# Mutating a minibinder against a Clostridiaceae dUTP diphosphatase

The target is a dUTP diphosphatase from Clostridiaceae, possibly a single domain of it, with the sequence: MKIRIKYFDGAVRLKKIAKGNWIDVYSNKDVFVKEGERAMIPLGFALELPAGWEAHLAPRSSTFKTWGIIQTNSVGVVDDTYIGDEDQWHMPVYCLQSKDEDSSEGKGTWVRKGDKIGQFRIMEVMPSIEFEEVESFGNANRGGFGTTGKN

The starting design is a helical minibinder of 90 residues: GEERRKKREKIVRAMLEFFEEYLGIEMSPEEFEEHHIGNEEIVLVIIQKMNKHGQTEAIKIILSDPEFKSLLISTAIEVGNIEAFNIIMQ

Computed backbone of the complex, before any changes:
Amino acid sequence: MKIRIKYFDGAVRLKKIAKGNWIDVYSNKDVFVKEGERAMIPLGFALELPAGWEAHLAPRSSTFKTWGIIQTNSVGVVDDTYIGDEDQWHMPVYCLQSKDEDSSEGKGTWVRKGDKIGQFRIMEVMPSIEFEEVESFGNANRGGFGTTGKN
Amino acid sequence: GEERRKKREKIVRAMLEFFEEYLGIEMSPEEFEEHHIGNEEIVLVIIQKMNKHGQTEAIKIILSDPEFKSLLISTAIEVGNIEAFNIIMQ
């Protein structure tokens, strides 16, 4: 599959490693995130997702350890309508733990241009689903949890 | 099994309620569980924030699973989080 990508000035180029399911992403600016505050970290690219595909943006396992930030809300889903030339991807973050307590900006953390703060994957969107309500499936129960617990 | 799942759901709910009420962050249980609860270092910092806000009952809920409590203690020692360690050991 080929997907068209547009980079903003100075952006680190993305690479899909054949062995992984996720693509690393990088900050495109120096951003100070004050402890207890939110920021939108620009990632330096726009991506033309094919119709019927979406992307899931997530932190890396080391993101919190390194910067004390967490990703906020469900903004981590990028759909196939966010495909304009100026639709730069951002990572929404909250600074839960300062890593730069003595900065001139106060308590918080610096996210520097080129910092590998997140990752994404693409997947096909959920197909159309209609639920049919039934009283019984007619199947045998699998069991297996110690299941039929009285709770 | 089911009892362990109920304990985990209770823990997730306690953390999400704290996030919304005291930090002003709304997050779905699925998003939180997928991206954050599996990172014990994040949980240790949540415990510190809960303690600063007097959320003693929420901390008790997090520590109610002995296996999870043991994991948090080990993580606190490994990363040198003395404040969280002291809160857990109270």

The site on the target combines a hydrophobic patch with a polar loop. The patch includes Phe64 in a helix, Ile70 and Tyr94 in strands, and Leu96 in a loop. Just past Ile70, the target's chain continues through Gln71 into the loop that carries Thr72, Asn73 and Ser74.

The starting binder covers the patch with Phe19 and Leu23 from its first helix, Ile25 from the following loop, and Glu41, Ile42 and Val45 from its third helix. From its second helix, Glu31 rests on the target's Asn73, while His36 lies against Ile70 and hydrogen-bonds to the backbone of Gln71. The binder's Lys49 forms a salt bridge with the target's Glu35.

However plausible they look, all the structures and binding effects described here are computed, not measured. Each step makes one mutation in the working design, meaning the best design so far, and is judged against it.

## The hydrophobic patch and its borders

Step 1 changes the binder's isoleucine 42 to methionine, and the modelled complex seems about as tightly bound as before. Ile42 sits against the target's Phe64 and Ile70, and the longer, more flexible methionine reaches the same residues. Nearby, the binder's Glu41 leaves Phe64, its Glu31 moves from Asn73 to Val75, and its Ile25 picks up Thr72. These gains and losses may roughly cancel. The working design keeps Ile42.

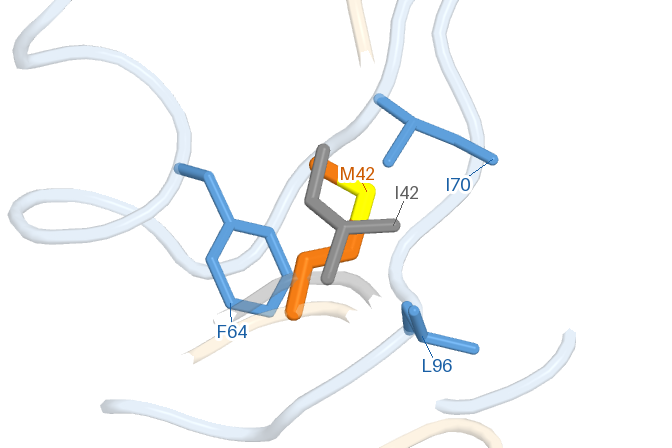
Isoleucine 42 to methionine beside the target's Phe64, Ile70 and Leu96, with the old side chain in gray, the new one in orange and target residues in blue. Here and below, any dashes link polar atoms that lie close in one sampled model; the text counts only contacts that most of the models share.

In step 2, mutating glutamate 26 to proline is predicted to be neutral for binding the target. This position, in the loop after the binder's first helix, only grazes the target's Arg38 with either side chain. A glutamate near an arginine might suggest a salt bridge, but the model shows none, so removing the charge probably gives up little. The binder's Glu31 also slips off Asn73, at no evident cost. Glu26 stays.

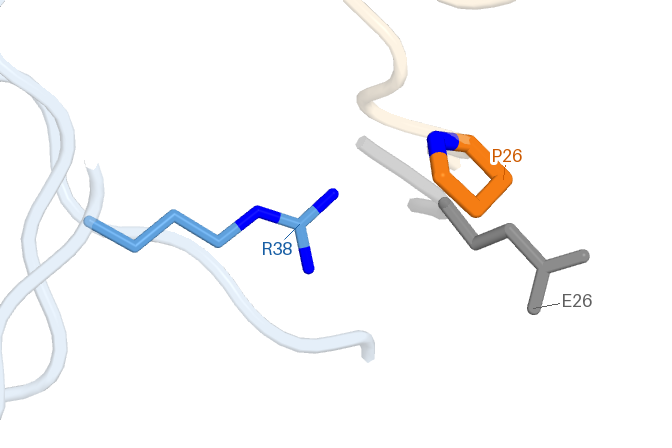
Glutamate 26 to proline, shown with the target's Arg38.

Step 3 takes glutamate 31 to valine, which according to the prediction makes the binder better at holding the target. Glu31 lay against the target's Asn73, whereas the valine only brushes Gln71 and Thr72, so added contact does not explain the gain. One possibility is that a charged side chain pays to shed water here without finding an opposite charge, a cost that a small nonpolar one avoids. Val31 joins the working design.

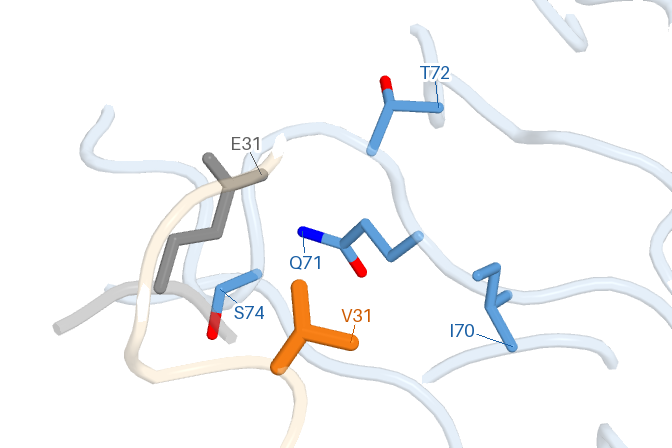
Glutamate 31 to valine near the target's Ile70, Gln71, Thr72 and Ser74, with the old binder laid onto the new pose.

Step 4 turns phenylalanine 19 into methionine, and the complex is predicted to hold together about equally well. The aromatic ring rests on the target's Ile70, which the methionine hardly reaches, and the binder's Leu23 loses touch with Tyr94. The thinner packing has no clear cost, perhaps because methionine keeps this spot hydrophobic. With nothing gained, Phe19 remains.

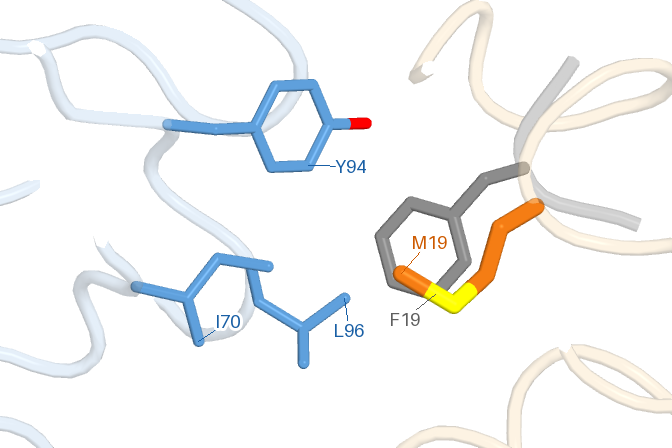
Phenylalanine 19 to methionine, with the target's Ile70, Tyr94 and Leu96.

Step 5 tries isoleucine 42 to methionine again, now alongside Val31, and the mutation is predicted to be detrimental to binding. Methionine still meets the target's Phe64 and Ile70, but the binder shifts its pose. Its Glu41 comes away from Phe64, while its Glu26 gains a backbone-to-backbone hydrogen bond with Asn73. The compact, branched isoleucine may seat the binder more precisely, and it is retained. Comparison with step 1 shows that the same mutation can fare differently once another position has changed.

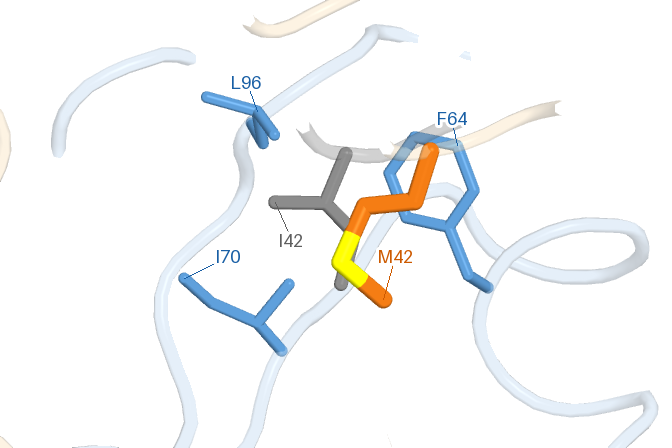
Isoleucine 42 to methionine in the Val31 design, beside the target's Phe64, Ile70 and Leu96.

In step 6, valine 45 to tryptophan makes the binder far worse at holding the target, according to the prediction. Val45 nestles among the target's Phe64, Leu96 and Gln97. With tryptophan, the binder cannot be placed reliably, so there are no new contacts to interpret. The likely reason is size: a space that suits valine may have no room for a large double ring, however hydrophobic. Val45 stays.

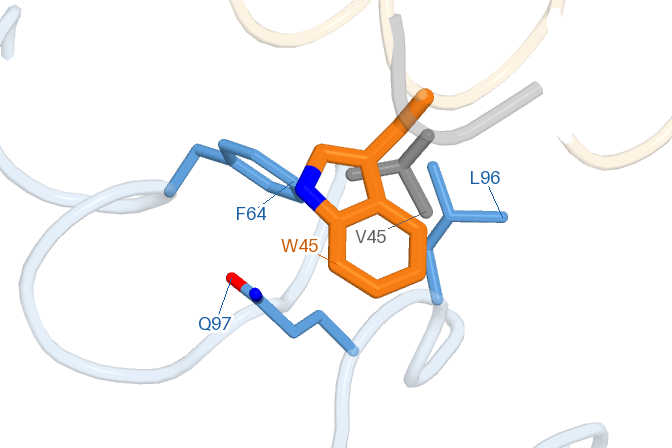
Valine 45 to tryptophan, with the target's Phe64, Leu96 and Gln97.

## The binder's outskirts and the stretch from Gln71 to Val75

Step 7 changes glutamate 3 to glutamine, and the computed complex seems just as tightly bound. This residue lies near the start of the binder's first helix and has no lasting contact with the target in either form. Its charge therefore appears to matter little, and the mutation is not carried forward.

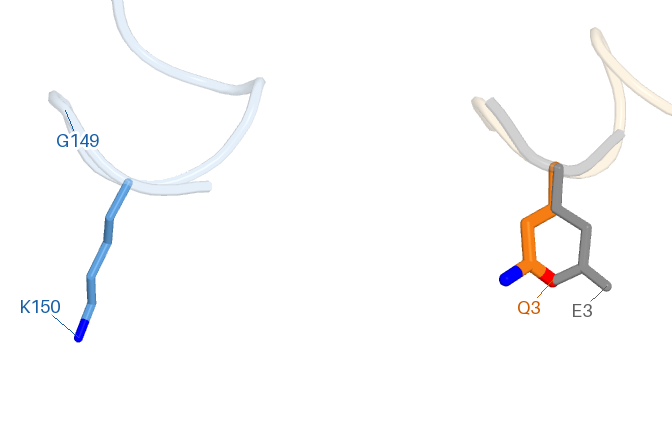
Glutamate 3 to glutamine, shown with the target's Gly149 and Lys150.

In step 8, mutating methionine 27 to isoleucine is predicted to be strongly beneficial for binding. Met27, in the loop between the binder's first two helices, only skims the target's Ile70, Gln71 and Thr72. Isoleucine settles onto Thr72, and the binder's neighboring Ser28 forms a backbone-to-backbone hydrogen bond with that same threonine. The binder's Val31 now lies against Gln71 and its Phe19 reaches Leu96, although its Leu23 leaves Tyr94.

Isoleucine branches close to the backbone and has fewer conformations than methionine. It plausibly steadies the loop in a shape that pairs with the target's main chain, which would explain why the effects spread beyond one side chain. Ile27 enters the working design.

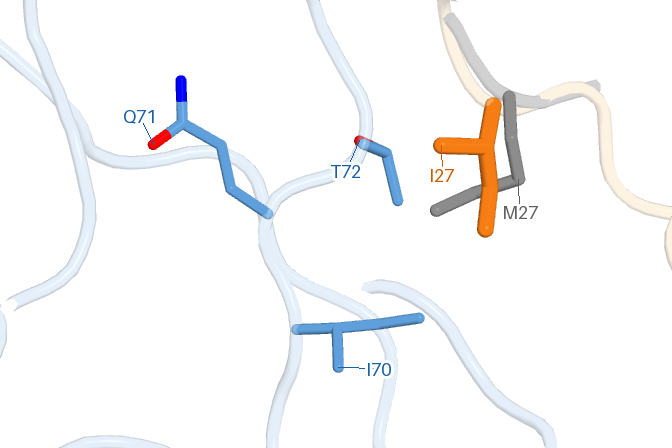
Methionine 27 to isoleucine beside the target's Ile70, Gln71 and Thr72.

Step 9 returns valine 31 to glutamate, which by the prediction leaves the binder much worse at holding the target. In the working design, Val31 fits against the target's Gln71, Asn73 and Ser74, whereas glutamate lies over Ser74 and Val75. The binder's Ser28 loses both its backbone bond to Thr72 and its contact with Asn73, and its His35 leaves Ala58. Its Leu23 regains Tyr94, evidently without making up the difference. As in step 3, a compact, uncharged residue seems to suit this position, and Val31 is kept.

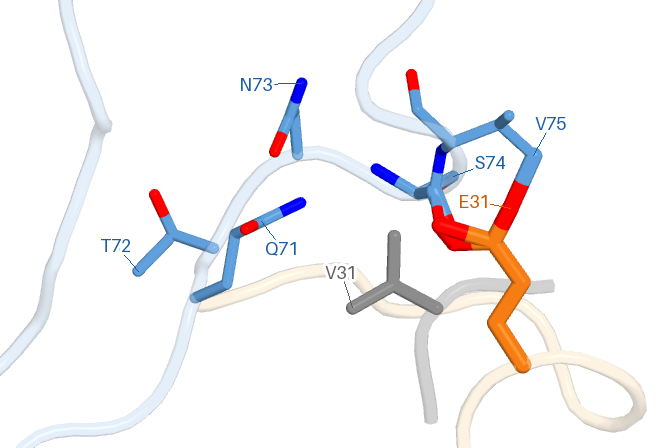
Valine 31 to glutamate along the target's Gln71, Thr72, Asn73, Ser74 and Val75.

Step 10 changes asparagine 39 to valine, and the modelled complex seems far more loosely bound. Asn39, in the loop before the binder's third helix, has only glancing contact with the target's Ser61 and Phe64, and valine has none that persists. That small local loss hardly explains the result, but other contacts change too. The binder's Ile37 gains Ser61, while its Val31 loses Gln71 and Asn73 and its His35 loses Ala58. Asparagine often supports turns and caps helices, so it may be holding the binder's own shape. Asn39 stays.

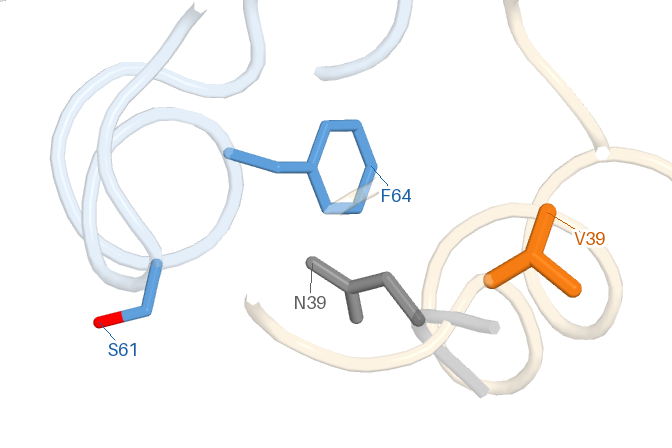
Asparagine 39 to valine, with the target's Ser61 and Phe64.

In step 11, valine 79 to asparagine is predicted to be neutral for binding. The position belongs to the binder's fifth helix, away from the interface, and neither side chain engages the target. This says little about what the mutation might do to the binder's own stability. The working design is unchanged.

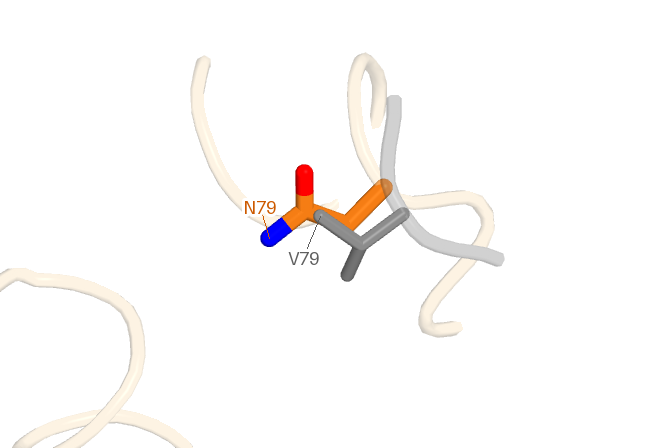
Valine 79 to asparagine, with no target residue close enough to be drawn.

## Around the target's Ile70, Ala58 and Pro59

Step 12 mutates phenylalanine 19 to glutamine, and the prediction is a binder much less able to hold the target. Phe19 now spans the target's Ile70 and Leu96, while glutamine just grazes Ile70. The binder's Ser28 lets go of Thr72 and Asn73, and its Val31 of Gln71, though its Leu23 again finds Tyr94. Since methionine was tolerated in step 4, albeit in an earlier design, the trouble is probably a polar amide on a nonpolar surface more than the loss of the ring itself. Phe19 is retained.

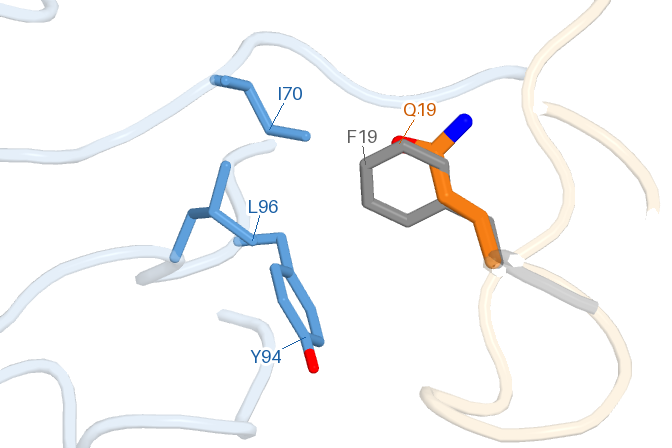
Phenylalanine 19 to glutamine, with the target's Ile70, Tyr94 and Leu96.

With isoleucine 42 changed to lysine in step 13, the computed complex seems far more loosely bound. Isoleucine covers the target's Phe64 and Ile70, but the lysine variant yields no trustworthy binding arrangement. Burying a positive charge against these hydrophobic residues would be costly. That fits the milder results for methionine, which is also long and flexible but uncharged. Ile42 stays.

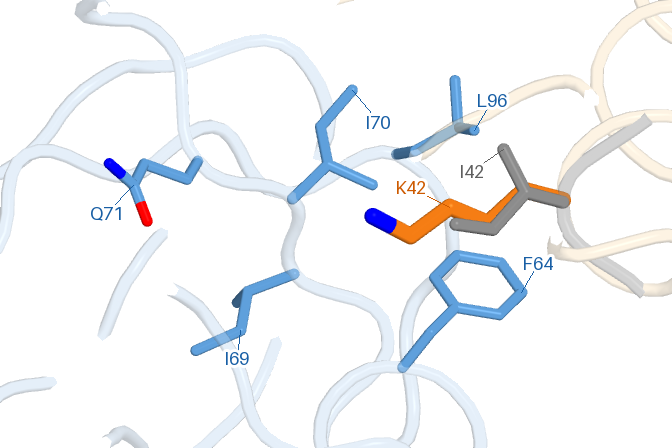
Isoleucine 42 to lysine near the target's Phe64, Ile70 and Leu96, with the variant laid onto the earlier design's pose.

In step 14, mutating histidine 35 to asparagine is predicted to be detrimental to binding. His35, on the binder's second helix, rests its ring on the target's Ala58 and Pro59. Asparagine can mimic some of histidine's hydrogen bonding, but it is shorter and keeps no stable contact here. The ring's reach and flat face may be what count, and His35 remains.

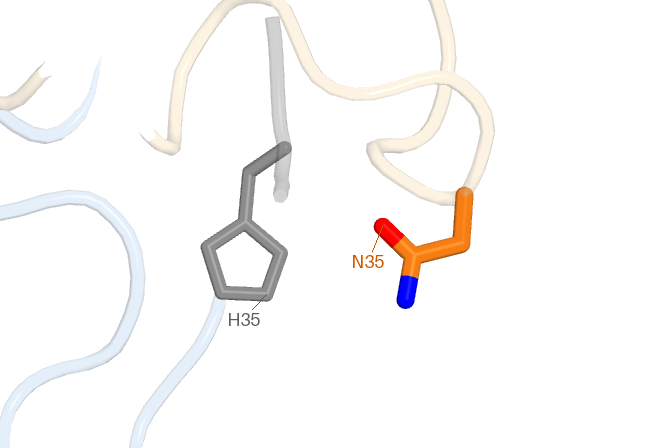
Histidine 35 to asparagine, with the old binder laid onto the new pose and no target residue close enough to be drawn.

Step 15 changes histidine 35 to tryptophan, which according to the prediction makes the binder far worse at holding the target. The larger ring also fails to stay on the target's Ala58 and Pro59. In addition, the binder's Ser28 loses Asn73, and its Val31 loses Gln71 and Asn73. With both a smaller and a larger residue faring worse, histidine seems to match the available space, and it is kept.

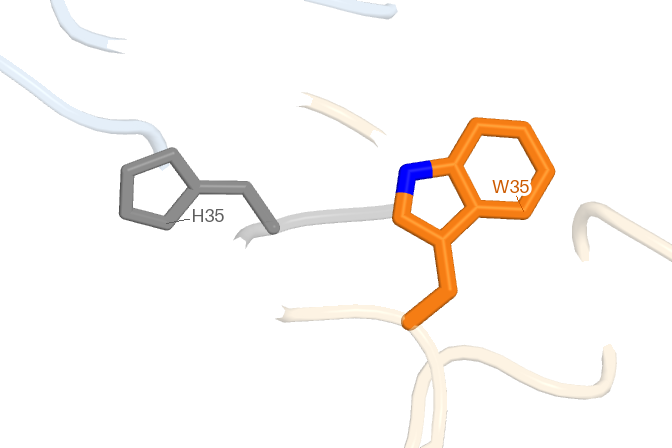
Histidine 35 to tryptophan, with the old binder laid onto the new pose and no target residue near enough to be shown.

## What this target wants from a binder

The best design carries two mutations, glutamate 31 to valine and methionine 27 to isoleucine. It is predicted to bind far better than the starting design, with a confidently modelled interface.

Its sequence is: GEERRKKREKIVRAMLEFFEEYLGIEISPEVFEEHHIGNEEIVLVIIQKMNKHGQTEAIKIILSDPEFKSLLISTAIEVGNIEAFNIIMQ

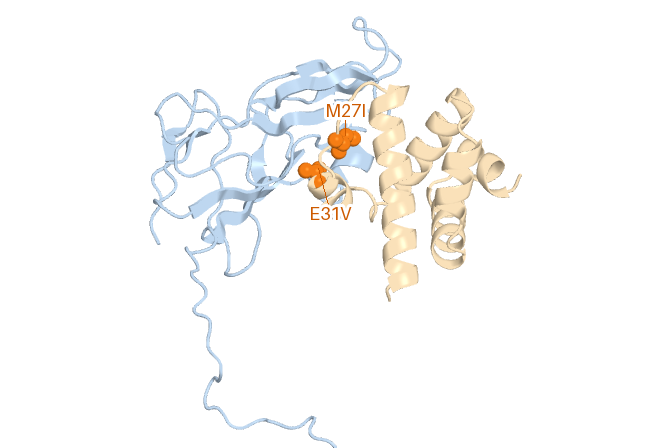
The whole final complex, with the target in pale blue, the binder in pale orange and the side chains that differ from the start as orange spheres.

Along the target's Gln71 to Ser74, the predictions favor compact, branched, nonpolar side chains at binder positions 27 and 31. Ile27 and Val31 fit closely against this stretch, and between them Ser28 pairs its backbone with the target's Thr72. A polar stretch of target can thus be well served by snug packing and main-chain hydrogen bonds.

On the hydrophobic patch, the predictions favor nonpolar residues of the right size: the binder's Phe19 on Ile70 and Leu96, Ile42 on Phe64 and Ile70, and Val45 among Phe64, Leu96 and Gln97. They also favor keeping His35 against the target's Ala58 and Pro59, and keeping Asn39 despite its slight contact.

Other modelled contacts were never tested by mutation. The binder's Ile25 lies on Arg38 and Tyr94, its His36 hydrogen-bonds to the backbone of Gln71, and its Glu41 and Lys49 form salt bridges with the target's Lys65 and Glu35, respectively.

The predictions argue against charge at binder positions 31 and 42, a polar amide at 19, valine at 39, and the bulk of tryptophan at 35 or 45. Even methionine at 42 and asparagine at 35 bring no benefit and can weaken predicted binding, while the mutations tried at positions 3, 26 and 79 make little difference.